# Side-chain swaps in a nanobody against a DUF262 protein

The target is a DUF262 domain-containing protein from Actinomycetes, possibly just one domain of it: MSSLKEKPTAATFDVEALVAAAWNGEIRVPHFQRGFRWAREDVRRLFDSIVKGYPVGSLLLWERPAAQQQVTLGALHFDAPATDAAQWVVDGQQRITALANALHPSGQSDQKFALSYNLKNGKFISSPPTADPMVIPLPIVLSPADPEMVRPVPRDCGAP

The starting nanobody, numbered sequentially along its chain: QVQLVETGGGLVQAGGSLRLSCATSGFTFSLYSMGWYRQAPGKERELVASIGILGSTNYADSVKGRFTISRDNAKNTISLEMNSLKPDDTAVYYCNIKSHYESDYENWGQGTQVTVSS

In silico complex, binder last:
């Protein structure tokens, strides 16, 4: 049931599926859009709102063909394949960038995205410089539970 | 452990139709892009169609307009509707996870034979 959409659509998605699609190169950001402009506190507030169930807005996506290209999404880099139907972000690029980076293990190496969940008080905080068993990195907290651990994590998302 | 079980193949005359199905287990299906592949005798396995995590589809030029891939995340299945079949479509058809990366993950099912007679 493939189709090309003539107009952008607003949609809500499961955050896990959206992030997985971003990591897989299915989401494209037009080259004329600005880079990531949020500070770490903006990223933290996004996750705080998600956990509290507050509305965080919709994404506006446009299904259009895309050539093979190297996609940059915050600190992540992907060699995205050509496709007849990519999901181009018309609105919501800061939010998808924040989600994709903060939930990727590589995001722990970037100050803006290095967040953890504090089990003692239920709040998201900056990841500490040393391990703390009560402070869990965000990629671990929000990864799908998988007793077989079968989902591959993208390797080398722009890193050697 | 990942399991992939292909069904629905068979013998059909040229111009006919078949619907293949792939039952999956052992992974969180909704978080992976999936593909249908085929391998004819003496040839390399080739991607025929793929369907992304968000439902976008892509097709090899040789099957565009004739084949339709779909997924059902509630049942952890993907399907391939094949219409206007040609003898050149004769092959064993396989489903699998489609990734950009060459991961150590190589797990193929037995496949399902499709034979198109002229």
């Amino acid at each position: 049931m493939s189709s090309l959409k003539e107009k952008p659509t607003a949609a809500t998605f499961d955050v896990e599926a959206l992030v997985a699609a971003a990591w897989n190169g299915e989401i494209r950001v037009p080259h004329f859009q600005r880079g990531f402009r949020w500070a770490r506190e903006d990223v933290r507030r996004l996750f705080d709102s998600i956990v509290k169930g507050y509305p965080v807005g919709s994404l506006l996506l446009w299904e259009r063909p895309a050539a093979q290209q190297q996609v940059t999404l915050g600190a992540l880099h992907f060699d995205a394949p050509a496709t007849d139907a990519a999901q181009w972000v018309v609105d919501g690029q800061q939010r998808i960038t924040a989600l994709a980076n903060a939930l990727h293990p590589s995001g722990q190496s970037d100050q803006k995205f290095a967040l953890s969940y504090n089990l003692k008080n239920g709040k998201f905080i900056s990841s500490p410089p040393t391990a703390d068993p009560m402070v869990i990195p965000l990629p671990i907290v929000l990864s799908p539970a998988d007793p077989e651990m079968v989902r591959p994590v993208p390797r080398d998302c722009g890193a050697p | 452990q990942v399991q992939l079980v292909e069904t629905g193949g068979g013998l059909v005359q040229a111009g006919g139709s078949l619907r293949l199905s792939c039952a999956t287990s052992g992974f969180t299906f909704s978080l992976y892009s999936m593909g249908w592949y085929r391998q004819a005798p003496g040839k390399e396995r080739e991607l025929v169609a793929s369907i992304g995590i968000l439902g976008s589809t892509n097709y090899a030029d040789s099957v565009k307009g004739r084949f339709t891939i779909s997924r059902d995340n509630a049942k952890n299945t993907i399907s391939l509707e094949m219409n206007s079949l040609k003898p050149d479509d004769t092959a064993v058809y396989y489903c699998n996870i489609k990734s950009h990366y060459e991961s150590d993950y190589e797990n193929w099912g037995q496949g399902t034979q499709v034979t198109v007679s002229s």

All structures and outcomes here are predictions from a structural model, plausible but never checked by measurement.

1. The first mutant carries Glu102Tyr in the binder's CDR3, where the glutamate has no stable contact with the target. Computed binding goes up, and this mutant becomes the parent, the design that later swaps are made on and compared with. The tyrosine only grazes target Arg151, so the contacts explain little. Removing an unpaired charge may help.

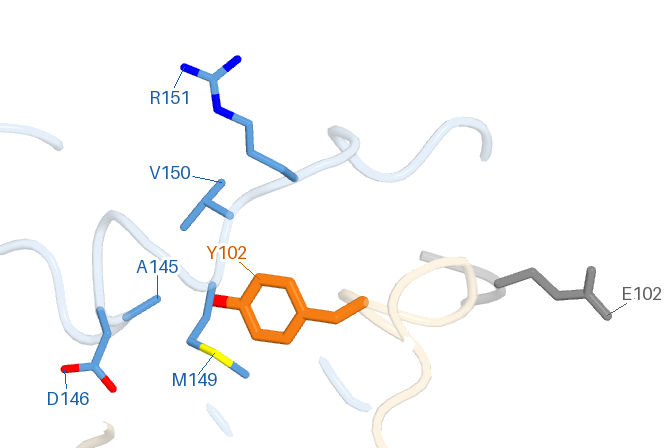
Glu102Tyr near target Met149, Val150 and Arg151, with the old binder laid onto the new pose, the old side chain gray, the new one orange and target residues blue. Only one of the repeated predictions is pictured each time, with dashes for its possible hydrogen bonds; the description keeps to bonds found in a majority of the models.

2. Ser56Gly in CDR2 comes with Lys98Arg in CDR3. The serine hydrogen-bonds to target Gln87 and the backbone of Ala85, while the lysine brushes target Asn24. The modelled interface improves, and both swaps enter the parent. Neither new residue makes more than glancing contact, though binder Tyr32 now rests on target Asp146. The serine's bonds appear dispensable, but neither swap can be credited alone.

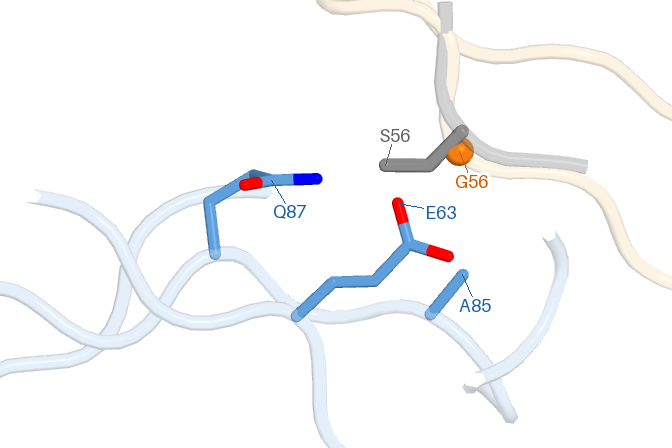
Ser56Gly beside target Glu63, Ala85 and Gln87.

3. Phe27Arg and Leu31Phe both fall in CDR1. Phe27 lies against target Met149, and Leu31 against target Glu16, Ala17 and Pro144. Computed binding goes down sharply, so the parent stays. Arg27 hardly reaches the target, Phe31 loses Pro144, and binder Thr28 and Tyr32 lose contacts with target Asp146. Added charge or added bulk could have unseated the loop.

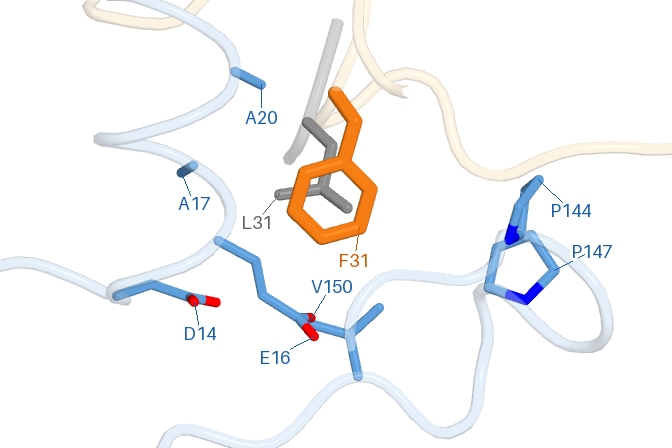
Leu31Phe among target Glu16, Ala17, Ala20 and Pro144.

4. Leu31His is paired with Leu54Tyr in CDR2. Leu31 covers target Glu16, Ala17 and Pro144, while Leu54 nestles among target Phe13, Ala21, Ile27 and Gln87. The modelled interface deteriorates badly, and both swaps are dropped. The model cannot place this mutant reliably. Polar rings may fit poorly where leucines meet largely nonpolar surface.

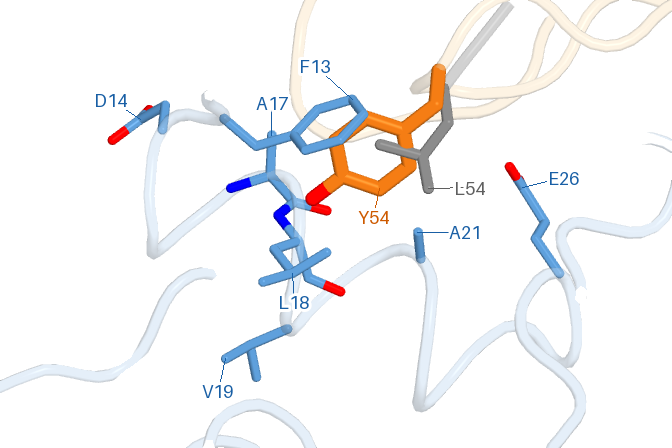
Leu54Tyr near target Phe13, Leu18 and Ala21, with the mutant laid onto the parent's pose.

5. Next come Tyr32Leu in CDR1 and His100Glu in CDR3. The tyrosine hydrogen-bonds to target Asp146 and touches Met149. The histidine lies on target Pro81 and Arg155, with backbone hydrogen bonds involving Asn24 and Arg155. Computed binding goes down a long way, leaving the parent in place. Leu32 finds no lasting partner, and Glu100 merely skims target Asp79. Both the lost ring at 32 and the meeting of two acids are plausible causes.

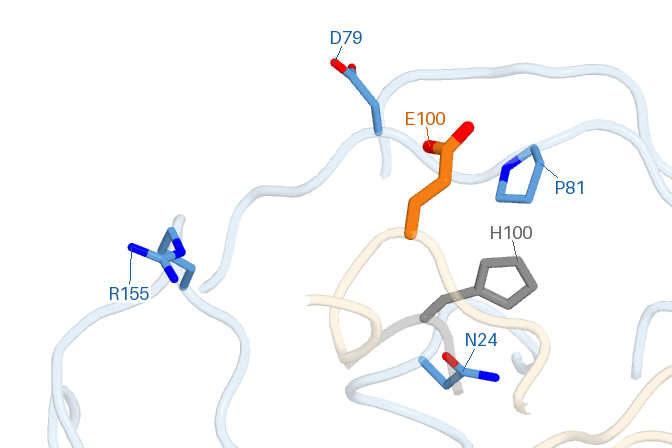
His100Glu near target Asn24, Asp79, Pro81 and Arg155.

6. Gly52Ser alters a CDR2 residue that just reaches target Glu26, and Tyr102Ile replaces a ring now lying on target Val150 and Pro152. Computed binding holds about level, and neither swap is kept. Ser52 hydrogen-bonds to Glu26, and the binder shifts, bringing its Val2, Tyr32, Ile97 and Ile102 onto target Pro144. These gains may simply offset the lost bonds to target Asp146.

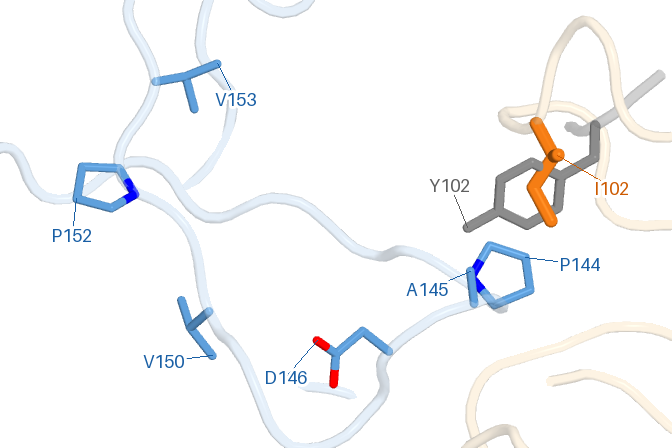
Tyr102Ile near target Pro144, Val150 and Pro152.

7. Tyr32Phe removes the hydroxyl from the residue bonded to target Asp146, while His100Arg replaces the ring on target Pro81 and Arg155. The modelled interface is about as good as before, and the parent stands. In a shifted pose, Phe32 meets target Pro144. Arg100 keeps the backbone bond to target Asn24, touches Ala80 and Pro81, and bonds to the backbone of Asp79. New contacts seem to balance those surrendered.

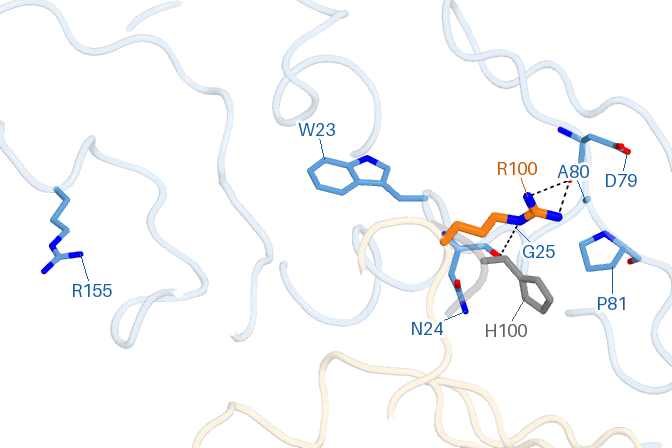
His100Arg beside target Asn24, Asp79, Ala80 and Pro81.

8. Ile53Val shortens a CDR2 side chain that spans target Ala17, Ala20, Ala21 and Glu26. Computed binding goes down, so isoleucine stays. Valine preserves the backbone hydrogen bond to Glu26 but no longer reaches Ala20, and binder Tyr101 loses target Pro154. Alanines offer only short side chains, so the binder probably needs isoleucine's extra carbon to fill the space above this helix.

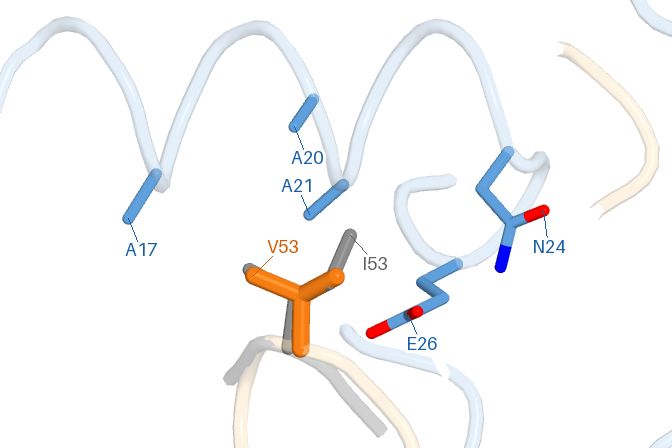
Ile53Val over target Ala17, Ala20, Ala21 and Glu26.

9. Ser30Arg changes a CDR1 residue in faint contact with target Ala17. There is no real change in computed binding, and the swap is not adopted. Arginine forms salt bridges with target Asp14 and Glu16, but binder Tyr32, Leu54 and Tyr101 each lose some packing. Those losses, or the cost of stripping water from charges, may cancel the benefit.

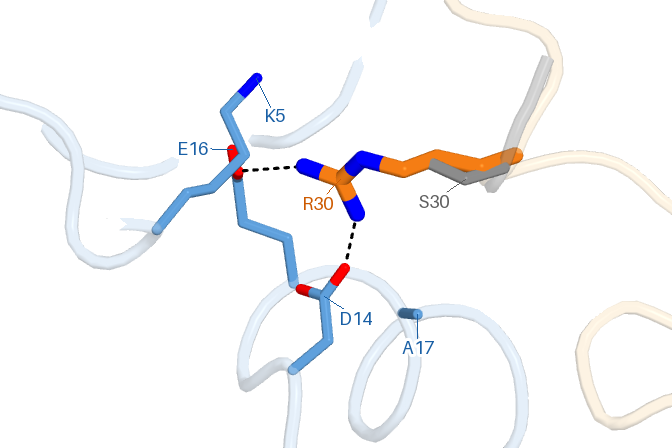
Ser30Arg beside target Asp14, Glu16 and Ala17.

10. Ile53Glu and Gly56Phe are made together in CDR2. Ile53 covers the target's alanine patch and Glu26, whereas Gly56 scarcely meets target Glu63 and Ala85. The modelled interface deteriorates severely, and the pair is discarded. No trustworthy pose emerges. An acid on nonpolar surface next to Glu26 could be responsible, as could a large ring where glycine sat.

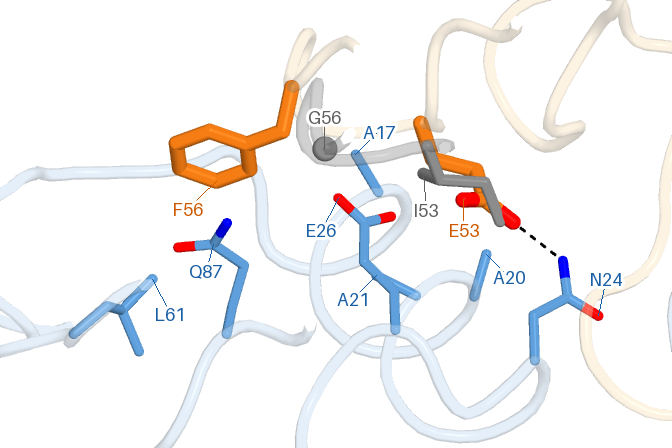
Ile53Glu and Gly56Phe near target Ala21, Glu26, Leu61 and Gln87.

11. This mutant combines Leu54Phe with Tyr102Asn. The leucine contacts target Phe13, Ala21, Ile27 and Gln87, and the tyrosine contacts target Val150 and Pro152. Computed binding goes down, and the parent is retained. Phe54 trades Ile27 and Gln87 for Ala17, while Asn102 touches target Met149. The binder shifts, gaining hydrogen bonds from its Thr57 to target Asp84 but breaking the salt bridge between its Lys64 and that aspartate. The ring may be too bulky for leucine's site, although Asn102 could also contribute.

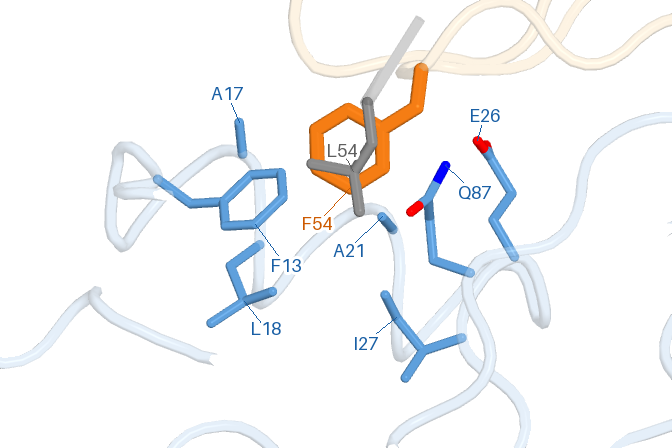
Leu54Phe among target Phe13, Ala17, Ala21 and Ile27.

12. Ser30Arg and Tyr32Phe now appear together, replacing the serine near target Ala17 and the tyrosine on target Asp146 and Met149. The modelled interface improves, making this mutant the new parent. Arg30 bridges to target Asp14 and Glu16, and Phe32 settles on target Ser143 and Pro144. The pose shifts, and binder Val2, Phe27 and Ile97 also gather on Pro144. Neither swap gave a gain in its earlier setting, so they may cooperate, although Tyr32Phe has not been tested alone.

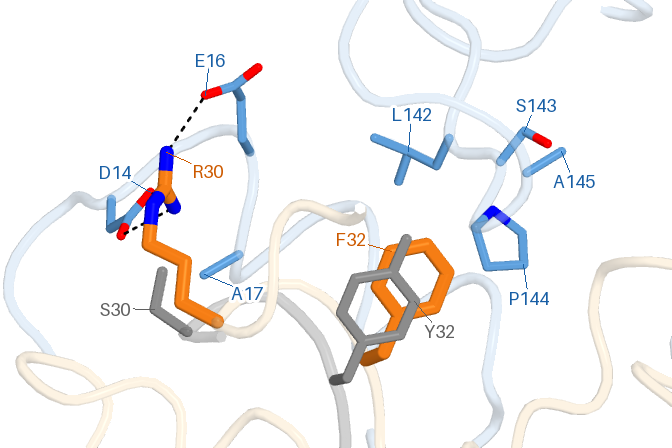
Tyr32Phe and Ser30Arg with target Asp14, Glu16, Ser143 and Pro144.

13. Leu31Pro replaces the leucine resting on target Glu16 and Ala17. Computed binding goes down steeply, and the leucine is kept. Proline makes only light contact, and in the altered pose binder Val2 and Phe27 leave target Pro144 while Phe32 leaves Ser143. Proline's short reach and constrained backbone probably disturb the seating of CDR1.

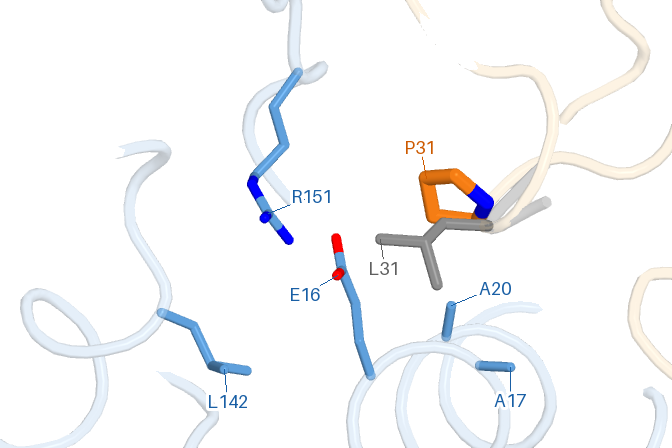
Leu31Pro near target Glu16, Ala17 and Ala20.

14. Arg98Val removes a CDR3 charge that only brushes target Asn24. The modelled interface neither improves nor deteriorates appreciably, so Arg98 remains. Valine is equally peripheral, suggesting that this position needs no charge. Binder Tyr101 gives up packing on target Ala20, Asn24 and Leu142 but bonds to target His104, and binder Tyr105 gains target Pro144.

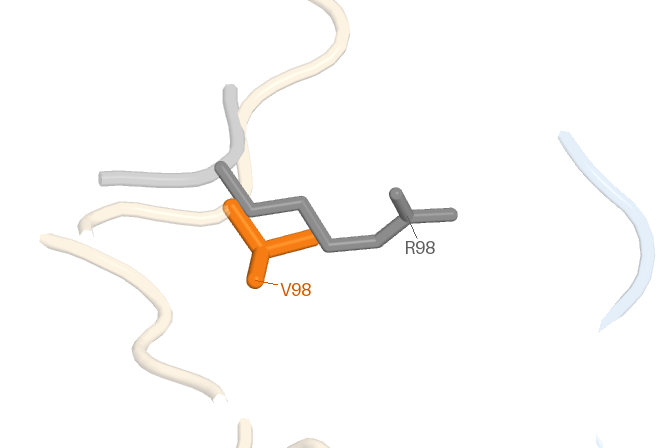
Arg98Val, with no target residue close enough to be drawn.

15. Gly52Ile is joined by Tyr101Ser in CDR3. The glycine sits at the edge of target Glu26, and the tyrosine spreads over target Ala20, Trp23, Asn24 and Leu142. Computed binding goes down heavily, and neither swap survives. Ile52 reaches target Glu26 and Ala85, but Ser101 holds no contact and the pose moves. Losing the broad ring is a likely cause, though crowding at 52 is also possible.

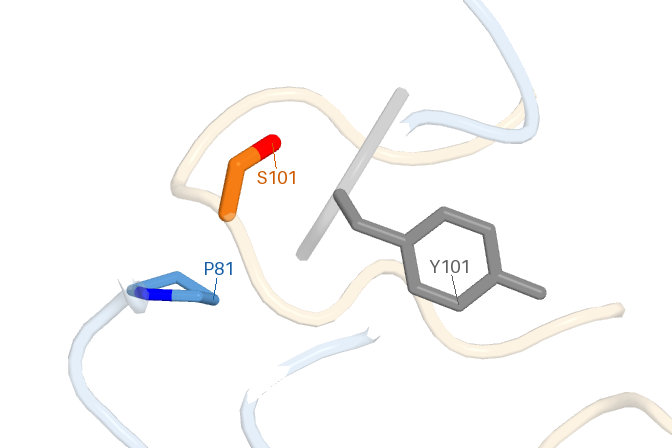
Tyr101Ser near target Pro81, with the old binder laid onto the new pose.

16. Tyr102Phe takes the hydroxyl off a ring that now lies on target Pro144. Computed binding stays much the same, as does the parent. Phenylalanine makes the same contact, so the hydroxyl seems unnecessary.

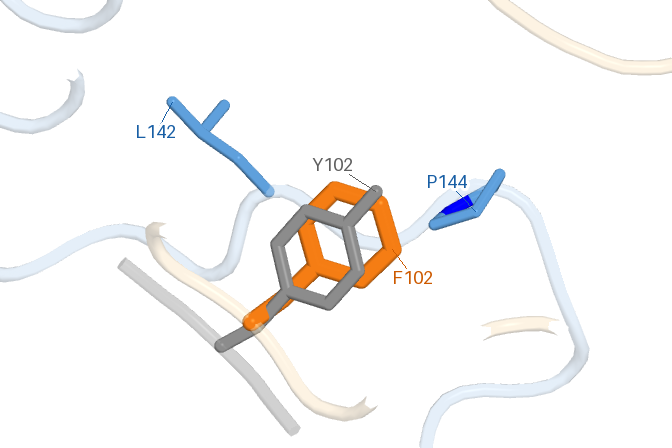
Tyr102Phe beside target Leu142 and Pro144.

17. Tyr101Lys replaces the ring covering target Ala20, Trp23, Asn24 and Leu142. The modelled interface deteriorates, and the tyrosine is retained. Lysine finds no stable partner, and the binder shifts, loosening its contacts at target Ser143 and Pro144. A flexible, charged chain seems a poor substitute for a ring on this mostly nonpolar patch.

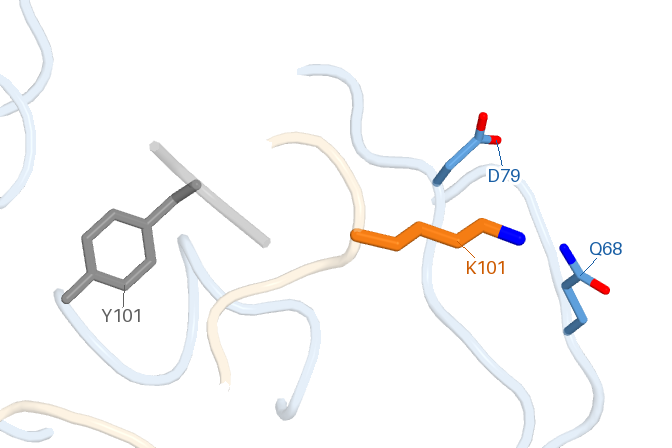
Tyr101Lys near target Gln68 and Asp79, with the old binder laid onto the new pose.

The best design is mutant 12, which carries Ser30Arg, Tyr32Phe, Ser56Gly, Lys98Arg and Glu102Tyr. Its computed binding is far above that of the start, and its interface is modelled with confidence: QVQLVETGGGLVQAGGSLRLSCATSGFTFRLFSMGWYRQAPGKERELVASIGILGGTNYADSVKGRFTISRDNAKNTISLEMNSLKPDDTAVYYCNIRSHYYSDYENWGQGTQVTVSS

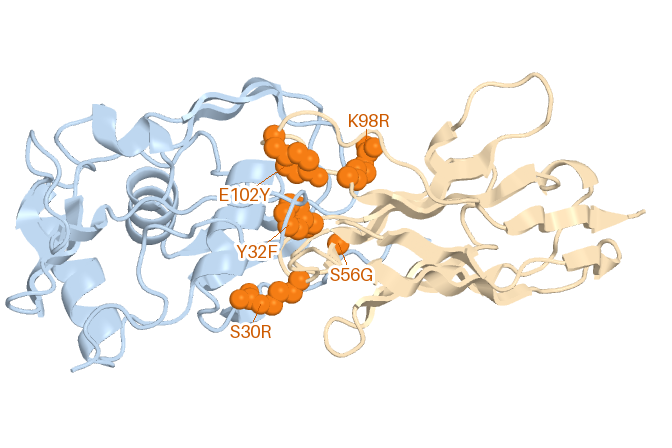
The final complex, with the target pale blue, the binder pale orange and side chains that differ from the start as orange spheres.

The predictions favor nonpolar cover for the target helix around Ala17, Ala20 and Ala21: leucine at binder positions 31 and 54, isoleucine at 53 and tyrosine at 101. They also favor a nonpolar cluster on target Pro144, formed by binder Val2, Phe27, Phe32, Ile97 and either tyrosine or phenylalanine at 102. Arginine at binder position 30 suits target Asp14 and Glu16, but yields a gain only alongside Phe32. Binder Lys64 pairs with target Asp84, binder His100 meets target Asn24 and Pro81, and position 98 is tolerant.

In the binder, the predictions argue against proline at 31, valine at 53 and lysine at 101. With less certainty, because the swaps came in pairs, they also discourage rings at 31 or 54, acids at 53 or 100, and the loss of the rings at 27 and 32.